A surface rich in carboxylates and amides is awkward to bind: these groups are well satisfied by water, and burying them is costly unless the binder supplies new partners. An acyl carrier protein from Streptomycetaceae poses this problem here, across helices and adjoining loops, to an antibody Fv.

Target sequence: MEDVYTRLVELLTSTFGLDADSISPTSTLSALELDSLALVELSVAAQEEFEVSIEDNEMEPESTVGQAAEIISQKMVTVR

Starting design: VH: QVQLQQPGTELVNPGASLKMSCKTSGYDFTKYLIHWVKQTPGQGLEWIGAIYPGNGGTSYSQKFKGKATLTTDTSSSTAYMQLSSLTSEDSAVYYCARLFFFEGVYWGQGTSVTVSS VL: QIVLTQSPSSLAVSVGEKVTLSCKSSQSLLLSSSTDSALAWYQQKSGRSPKLLLHWASIRASGVPDRFTGSGSGTDFTLTISSVKAEDLAVYYCQQYYVSPLTFGGGTKLEIK

Predicted starting complex, target first:
């Protein structure tokens, strides 16, 4: 969780100029003022950063940053 | 109405293998990890590992590598854990759980495994 | 791996009393750039599976009464039951999900006098 959450916050700050101190696991994407185009851009960036596929309904305005990190973390489980 | 259903009790001989099921319903089985947890009076709750049914990926606690094997059958929405080379130390209650905190946490009822002496 | 130490191991209280349960982590559970910690609390009644009470140290799960509150950050965490009811008889576990492997505390058994 920690590594994924930290990297997701870095994407939000680097891609959208958000202040990292204003982001928490309970922040909704809409509360961070990300519109529908920004959510598509975030989805693309996250799929590239984490090498996972993200479906249309997995990053919505009502999603929290913590929820998004949980979704990504689940998809990064690999066979060792 | 999310449910994880496990068999209640298993009595097995030392040295045998046991494959136990965790049948899920009420949600998209492929979208969430299934975690497996061992509970004993002496060691409490121990995380065994997890499987992501969407891609079959697994992660294991080092203690349980070689002891536990996690698999899924997406057509029946069922997760499985196989325990090998059973000893009395494997006698425990084993839970499957969906631990996704923002969308709900659900535990199976647990399978009580007794390895006879 | 992260060790979670719970105290006390057991206690007995009367209905209506305030209860404070401790969970201490061997290393910080604090997320980078956040004040939130990756810690959950569970209630387990005899013969039953665990039930989530709190996540992110202080966020109450759906349907959990507001007499259950969580506090603390980093390494020191507290579960408080403001006015104990008879139905609160259980063992209480903390769990970290900061890093793999996931680990649980040893539990605190709460008994009602």
């Amino acid at each position: 969780m920690e590594d994924v959450y930290t990297r997701l916050v870095e994407l939000l700050t680097s891609t959208f100029g958000l202040d990292a101190d204003s982001i928490s696991p309970t922040s909704t994407l809409s509360a961070l003022e990300l519109d529908s185009l920004a959510l598509v851009e975030l989805s693309v960036a996250a799929q590239e950063e984490f090498e996972v596929s993200i479906e249309d309904n997995e990053m919505e305005p009502e999603s929290t940053v913590g929820q998004a990190a949980e979704i990504i973390s689940q998809k990064m489980v690999t066979v060792r | 109405q999310v449910q994880l259903q496990q068999p209640g009790t298993e009595l097995v001989n030392p040295g045998a293998s046991l494959k136990m099921s965790c049948k899920t319903s009420g949600y998209d089985f492929t979208k969430y990890l299934i975690h497996w947890v061992k509970q004993t009076p002496g060691q409490g709750l121990e995380w065994i590992g997890a499987i992501y049914p969407g891609n079959g990926g697994t992660s294991y606690s080092q203690k349980f590598k070689g002891k536990a094997t996690l698999t899924t059958d997406t057509s029946s929405s069922t997760a499985y854990m196989q325990l090998s080379s059973l000893t009395s130390e494997d006698s425990a209650v084993y839970y499957c759980a969906r631990l996704f905190f923002f969308e709900g946490v659900y535990w199976g009822q647990g399978t009580s495994v007794t390895v006879s002496s | 791996q992260i060790v979670l130490t719970q105290s006390p191991s057991s206690l007995a209280v009367s209905v209506g009393e305030k209860v404070t349960l401790s969970c201490k982590s061997s290393q910080s559970l604090l997320l980078s750039s956040s004040t939130d910690s990756a810690l959950a609390w569970y209630q387990q009644k005899s013969g039953r599976s665990p039930k989530l009470l709190l996540h992110w140290a202080s966020i109450r799960a759906s349907g959990v009464p507001d007499r259950f509150t969580g506090s603390g950050s980093g390494t020191d965490f507290t579960l408080t039951i403001s006015s104990v009811k008879a139905e609160d008889l259980a063992v209480y576990y903390c769990q970290q999900y900061y890093v793999s492997p996931l680990t649980f505390g040893g539990g605190t058994k709460l008994e009602i006098k």

All structures and binding effects below come from computation rather than experiment. Residues are numbered sequentially along each chain, not by an antibody scheme. Each mutant is compared with the parent, meaning the best design so far.

Q: What does heavy-chain F102G do in CDR-H3?

A: It is predicted to strengthen binding and becomes the parent. Phe102 lies against target Pro25, Thr26, Gly66 and Gln67. Glycine gives up that packing but keeps the backbone hydrogen bond to target Glu70 and adds one to Gln67, which loses its bond to heavy-chain Glu103. Removing the ring may let the backbone approach the helix more closely.

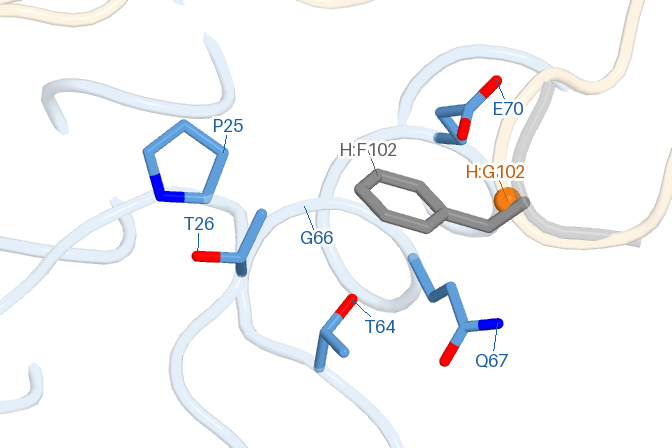
Heavy-chain F102G near target Pro25, Gln67 and Glu70, with the old side chain gray, the new one orange and target residues blue. Here and below, any dashes link polar atoms that lie close in one sampled model; the text follows the consensus of the predictions, so the two can differ.

Q: How do light-chain L31E and Y98N fare together?

A: Predicted binding is about the same, and the parent stays. In CDR-L1, Glu31 trades packing against target Glu2 and Tyr5 for a hydrogen bond to Thr6. In CDR-L3, Asn98 loses packing against target Glu2 but extends its backbone bonding to Met1. Gains and losses may cancel.

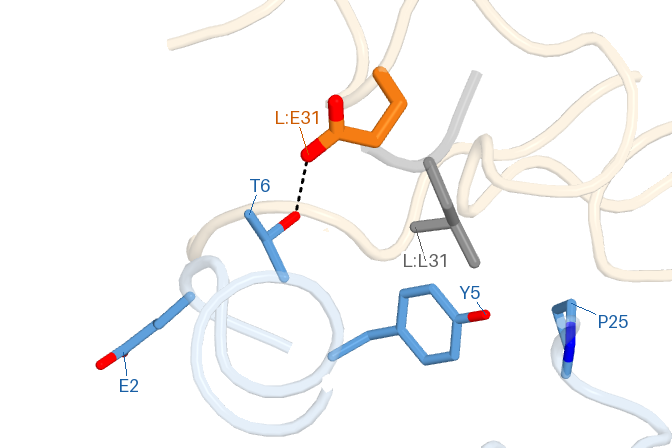
Light-chain L31E near target Glu2, Tyr5 and Thr6.

Q: What about heavy-chain L33I with L99R?

A: This mutant is computed to be strongly unfavorable, and no reliable complex emerges. In the parent, Leu33 of CDR-H1 rests against target Gln74 and Val77, while Leu99 of CDR-H3 only grazes target Glu70. Either altered branching or the new charge could be responsible.

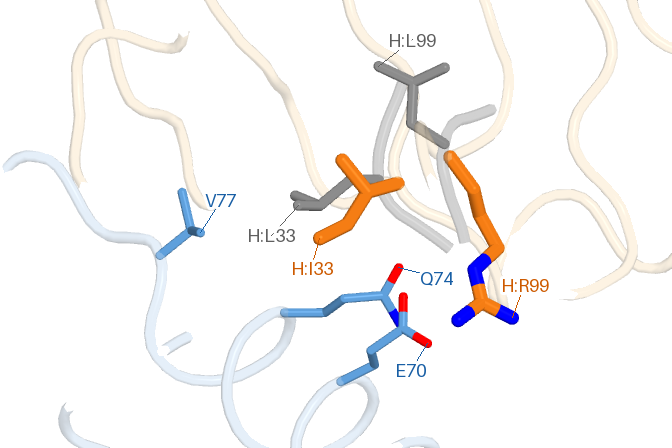
Heavy-chain L33I and L99R overlaid on the parent's pose, near target Glu70, Gln74 and Val77.

Q: What follows from heavy-chain Y32T and F100N?

A: They are predicted to weaken binding greatly, leaving the binder's placement uncertain. Tyr32 of CDR-H1 hardly reaches the target, but Phe100 of CDR-H3 covers target Gln67, Glu70, Ile71 and Gln74. A small amide probably cannot replace that broad ring, although the pair does not isolate it.

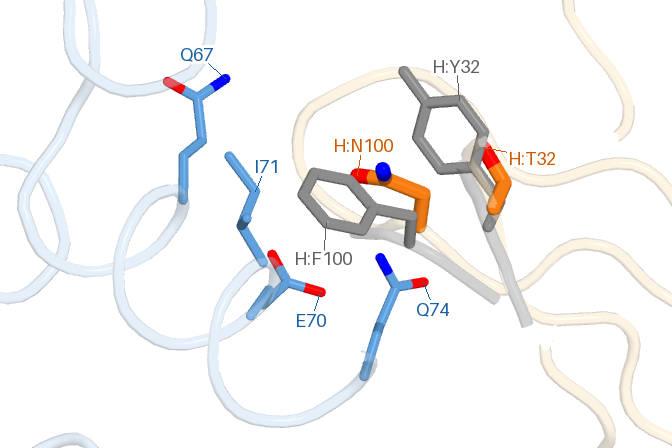
Heavy-chain Y32T and F100N overlaid on the parent's pose, near target Gln67, Glu70, Ile71 and Gln74.

Q: How does CDR-H3 respond to heavy-chain F101I and G102Y?

A: The pair is computed to be unfavorable. Ile101 keeps its backbone bond to target Glu70. Tyr102 gains packing against target Gly66 and Gln67 but loses glycine's backbone bonds, again suggesting that those bonds are worth more here than a ring.

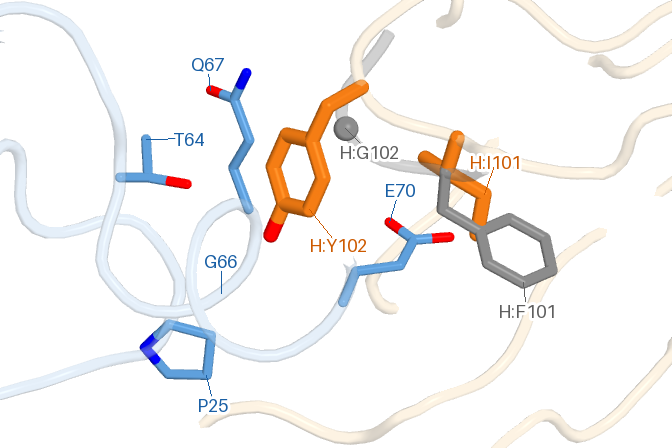
Heavy-chain F101I and G102Y near target Gly66, Gln67 and Glu70.

Q: What does heavy-chain N55W do in CDR-H2?

A: It is computed to be roughly neutral and is not kept. Asn55 hydrogen-bonds to the backbone of target Lys75, whereas tryptophan leans on target Thr78 and Arg80. Meanwhile, heavy-chain Lys31 loses its salt bridges to target Glu55 and Glu58, perhaps offsetting the new packing.

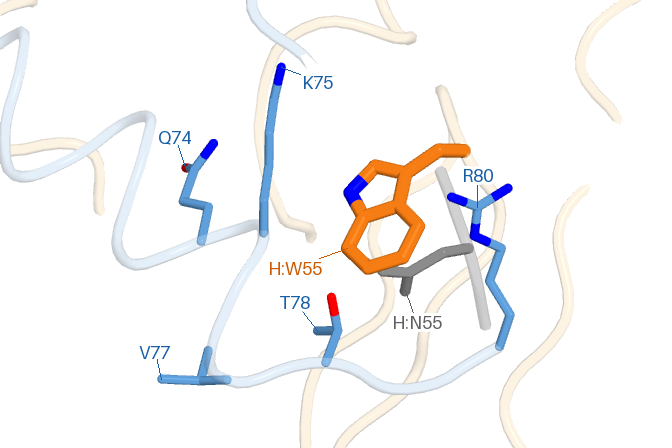
Heavy-chain N55W near target Lys75, Thr78 and Arg80.

Q: And light-chain Y97L, in CDR-L3?

A: This substitution is predicted to weaken binding. Both side chains merely brush target Met1, so the contacts do not explain the loss. Tyrosine may support the antibody's own loops.

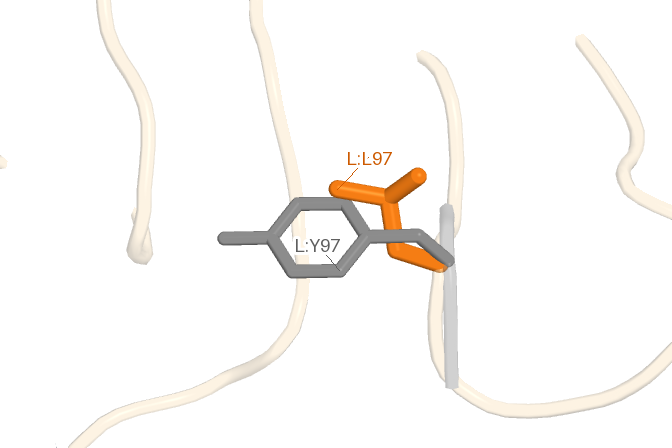
Light-chain Y97L, with no target residue close enough to draw.

Q: What happens with light-chain L31R?

A: It is computed to be highly unfavorable, with no dependable pose. Arginine might seem suited to the nearby acids, but charge complementarity alone appears insufficient. Its long side chain may not fit where leucine meets target Glu2 and Tyr5.

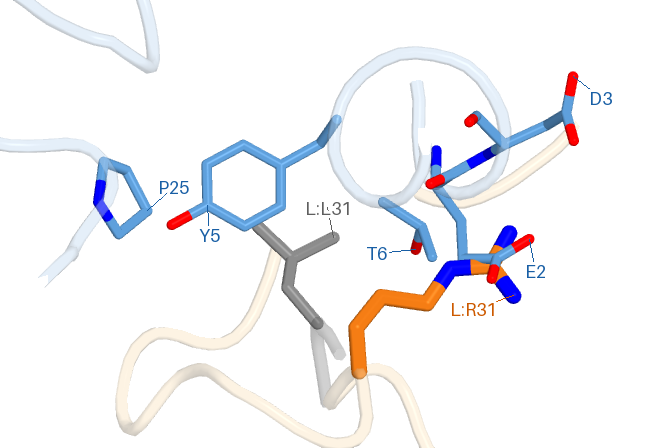
Light-chain L31R overlaid on the parent's pose, near target Glu2, Asp3 and Tyr5.

Q: How does light-chain Y97V combine with Y98N?

A: The combination is predicted to weaken binding sharply. Val97 still only skims target Met1, and Asn98 replaces the backbone-to-backbone bond to target Glu2 with other hydrogen bonds to that residue. Since Y98N also appears in a neutral mutant, and Y97L alone is unfavorable, suspicion falls on losing Tyr97.

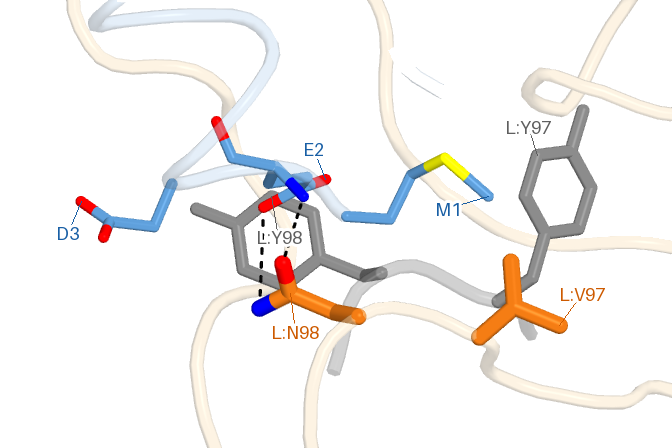
Light-chain Y97V and Y98N near target Met1, Glu2 and Asp3.

Q: What about heavy-chain E103L with light-chain Y97R?

A: These are computed to be very unfavorable, and the complex cannot be modelled with confidence. In the parent, heavy-chain Glu103 and light-chain Tyr97 make only marginal contact with target Gln67 and Met1, respectively. The damage may lie within the antibody.

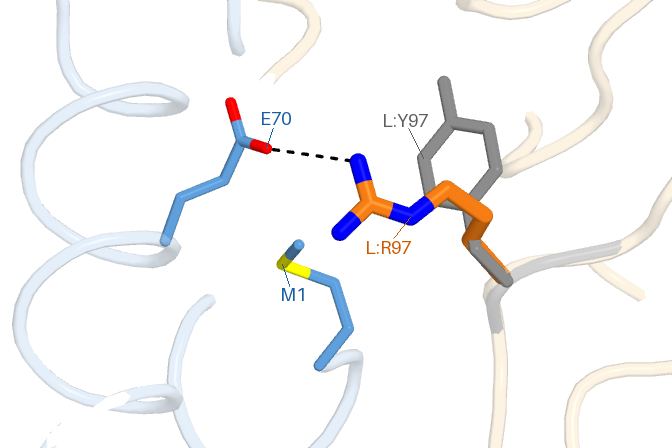
Light-chain Y97R with target Met1 and Glu70.

Q: What comes of heavy-chain V105T with light-chain D36E?

A: Together they are predicted to strengthen binding, and both enter the parent. Position 105 in CDR-H3 has no persistent target contact before or after, and either acid at position 36 in CDR-L1 sits against target Pro25. The contacts reveal neither the reason nor which substitution matters.

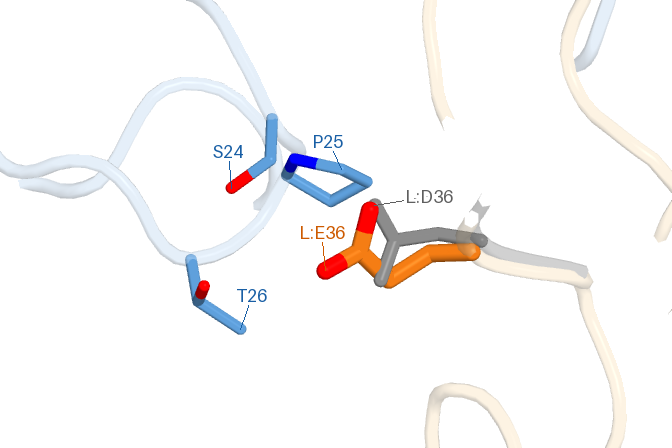
Light-chain D36E near target Ser24, Pro25 and Thr26.

Q: How do heavy-chain F100D and light-chain Y97F fare?

A: The mutant is computed to be strongly unfavorable and has no trustworthy pose. Aspartate removes the heavy-chain ring and would put negative charge beside target Glu70. That is a plausible cause, but the missing light-chain hydroxyl could also contribute.

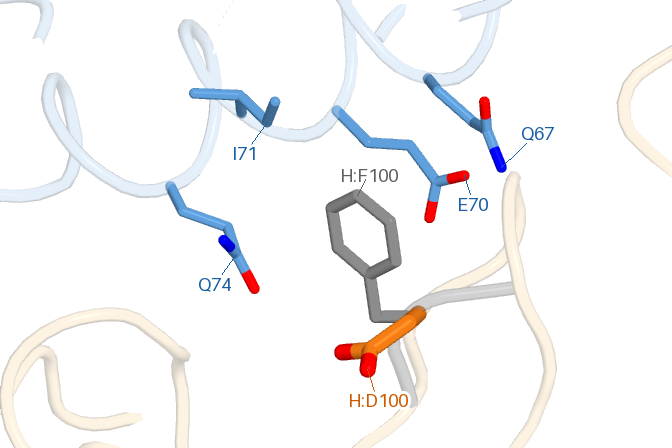
Heavy-chain F100D overlaid on the parent's pose, near target Gln67, Glu70, Ile71 and Gln74.

Q: What does heavy-chain G57T do in CDR-H2?

A: It is predicted to weaken binding severely, leaving no well-defined complex. Gly57 only lightly touches target Val77 and Thr78. A branched side chain may lack room there, or the loop may need backbone angles that favor glycine.

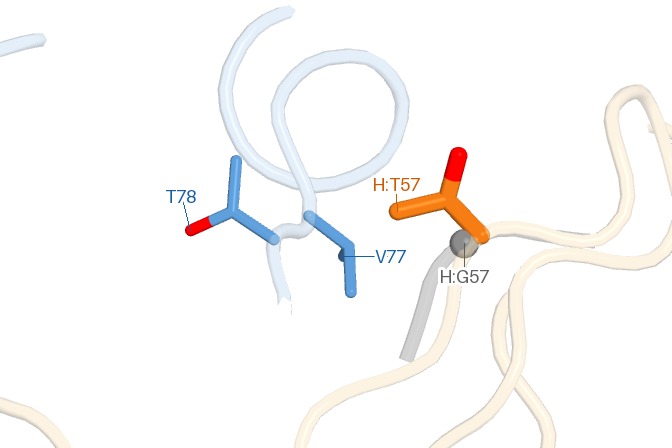
Heavy-chain G57T overlaid on the parent's pose, near target Val77 and Thr78.

Q: And heavy-chain T58P with light-chain E36D?

A: This pair is computed to be highly unfavorable, with no reliable placement. In the parent, heavy-chain Thr58 grazes target Val77 and Thr78, and light-chain Glu36 meets target Pro25. Earlier parents accommodate Asp36, so distortion of CDR-H2 by proline seems the likelier main cause.

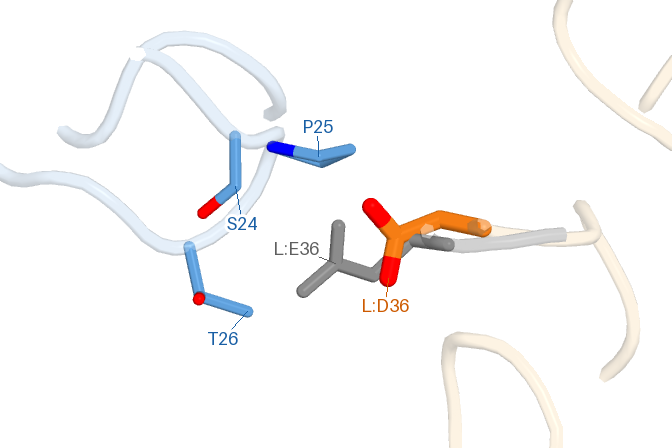
Light-chain E36D with target Ser24, Pro25 and Thr26.

Q: What happens with heavy-chain L33Q?

A: The substitution is computed to be favorable and is carried forward. Glutamine loses leucine's packing against target Val77, but keeps the contacts with target Gln74 and adds a hydrogen bond to its backbone. An amide of similar reach apparently suits this polar spot. Nearby, heavy-chain Thr58 gains a backbone-to-backbone bond with target Thr78, and heavy-chain Asn55 settles against target Val79.

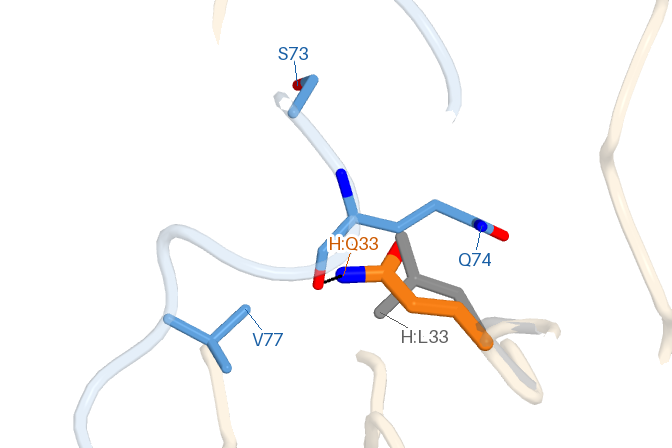
Heavy-chain L33Q near target Ser73, Gln74 and Val77.

Q: How does CDR-L1 respond to light-chain L30Q and L31D?

A: They are predicted to strengthen binding, giving a new parent. Position 30 makes no lasting target contact either way. Asp31 leaves target Glu2 and Tyr5 to lie against Asp3, hydrogen-bonding to its backbone and to Thr6, while light-chain Glu36 and Trp56 take up packing against target Tyr5. A short hydrogen-bond acceptor may suit this spot despite the nearby acids, though Gln30 could share the credit.

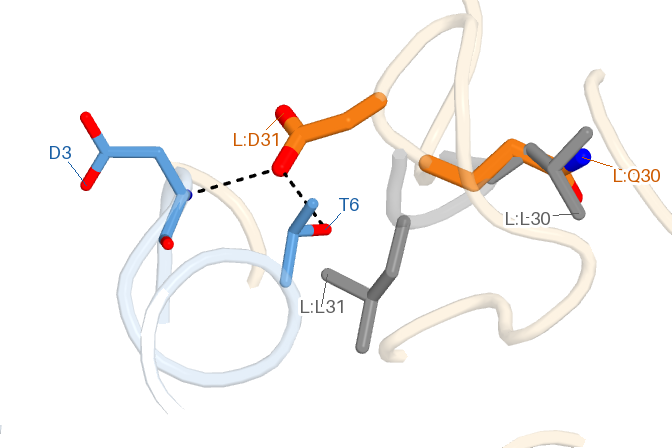
Light-chain L30Q and L31D near target Asp3 and Thr6, with the old binder overlaid on the new pose.

Q: What follows from heavy-chain Y52S and G57Q in CDR-H2?

A: They are computed to be very unfavorable, and the binder adopts a different pose. Ser52 loses tyrosine's packing against target Gln74 and Lys75, and Gln57 meets target Met1 instead of skirting Val77 to Val79. Removing the ring, replacing the glycine, or both could be at fault.

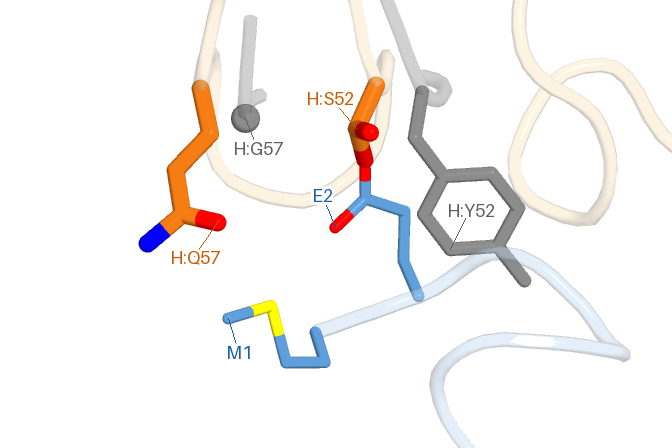
Heavy-chain Y52S and G57Q with target Met1 and Glu2, the old binder overlaid on the new pose.

The best design carries heavy-chain L33Q, F102G and V105T with light-chain L30Q, L31D and D36E. Its interface is modelled with confidence, and it is predicted to bind far better than the starting design.

Final design: VH: QVQLQQPGTELVNPGASLKMSCKTSGYDFTKYQIHWVKQTPGQGLEWIGAIYPGNGGTSYSQKFKGKATLTTDTSSSTAYMQLSSLTSEDSAVYYCARLFFGEGTYWGQGTSVTVSS VL: QIVLTQSPSSLAVSVGEKVTLSCKSSQSLQDSSSTESALAWYQQKSGRSPKLLLHWASIRASGVPDRFTGSGSGTDFTLTISSVKAEDLAVYYCQQYYVSPLTFGGGTKLEIK

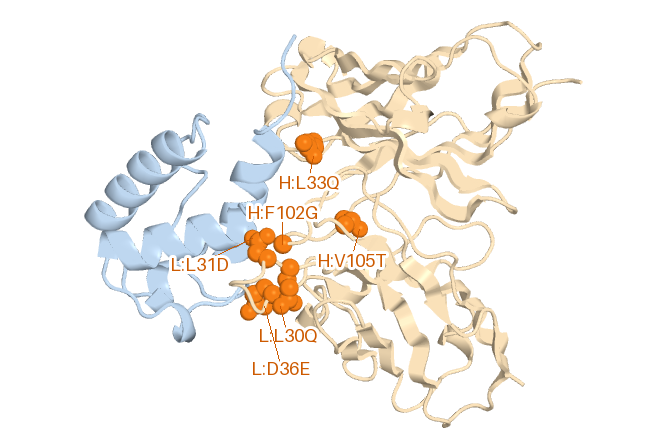
The final complex, with the target pale blue, the binder pale orange and side chains that differ from the start as orange spheres.

Against this target, the predictions favor aromatic packing surrounded by well-placed hydrogen bonds. On the heavy chain, that means rings at 100 and 52 covering the target helix from Gln67 to Lys75, and glycine at 102 bonding through its backbone to target Gln67 and Glu70. Heavy-chain Gln33 supplies an amide for the backbone of target Gln74, and heavy-chain Lys31 a positive charge for target Glu55 and Glu58.

On the light chain, the favored design places Asp31, accompanied by Gln30, beside target Asp3 and Thr6. Its Glu36 and Trp56 cover target Tyr5 and Pro25, and its Tyr98 meets target Glu2.

The predictions argue against arginine at light-chain 31, a ring at heavy-chain 102 and, from paired substitutions only, small polar residues at heavy-chain 52 or 100 and proline at heavy-chain 58. They also favor keeping heavy-chain Gly57 and light-chain Tyr97, however little these touch the target.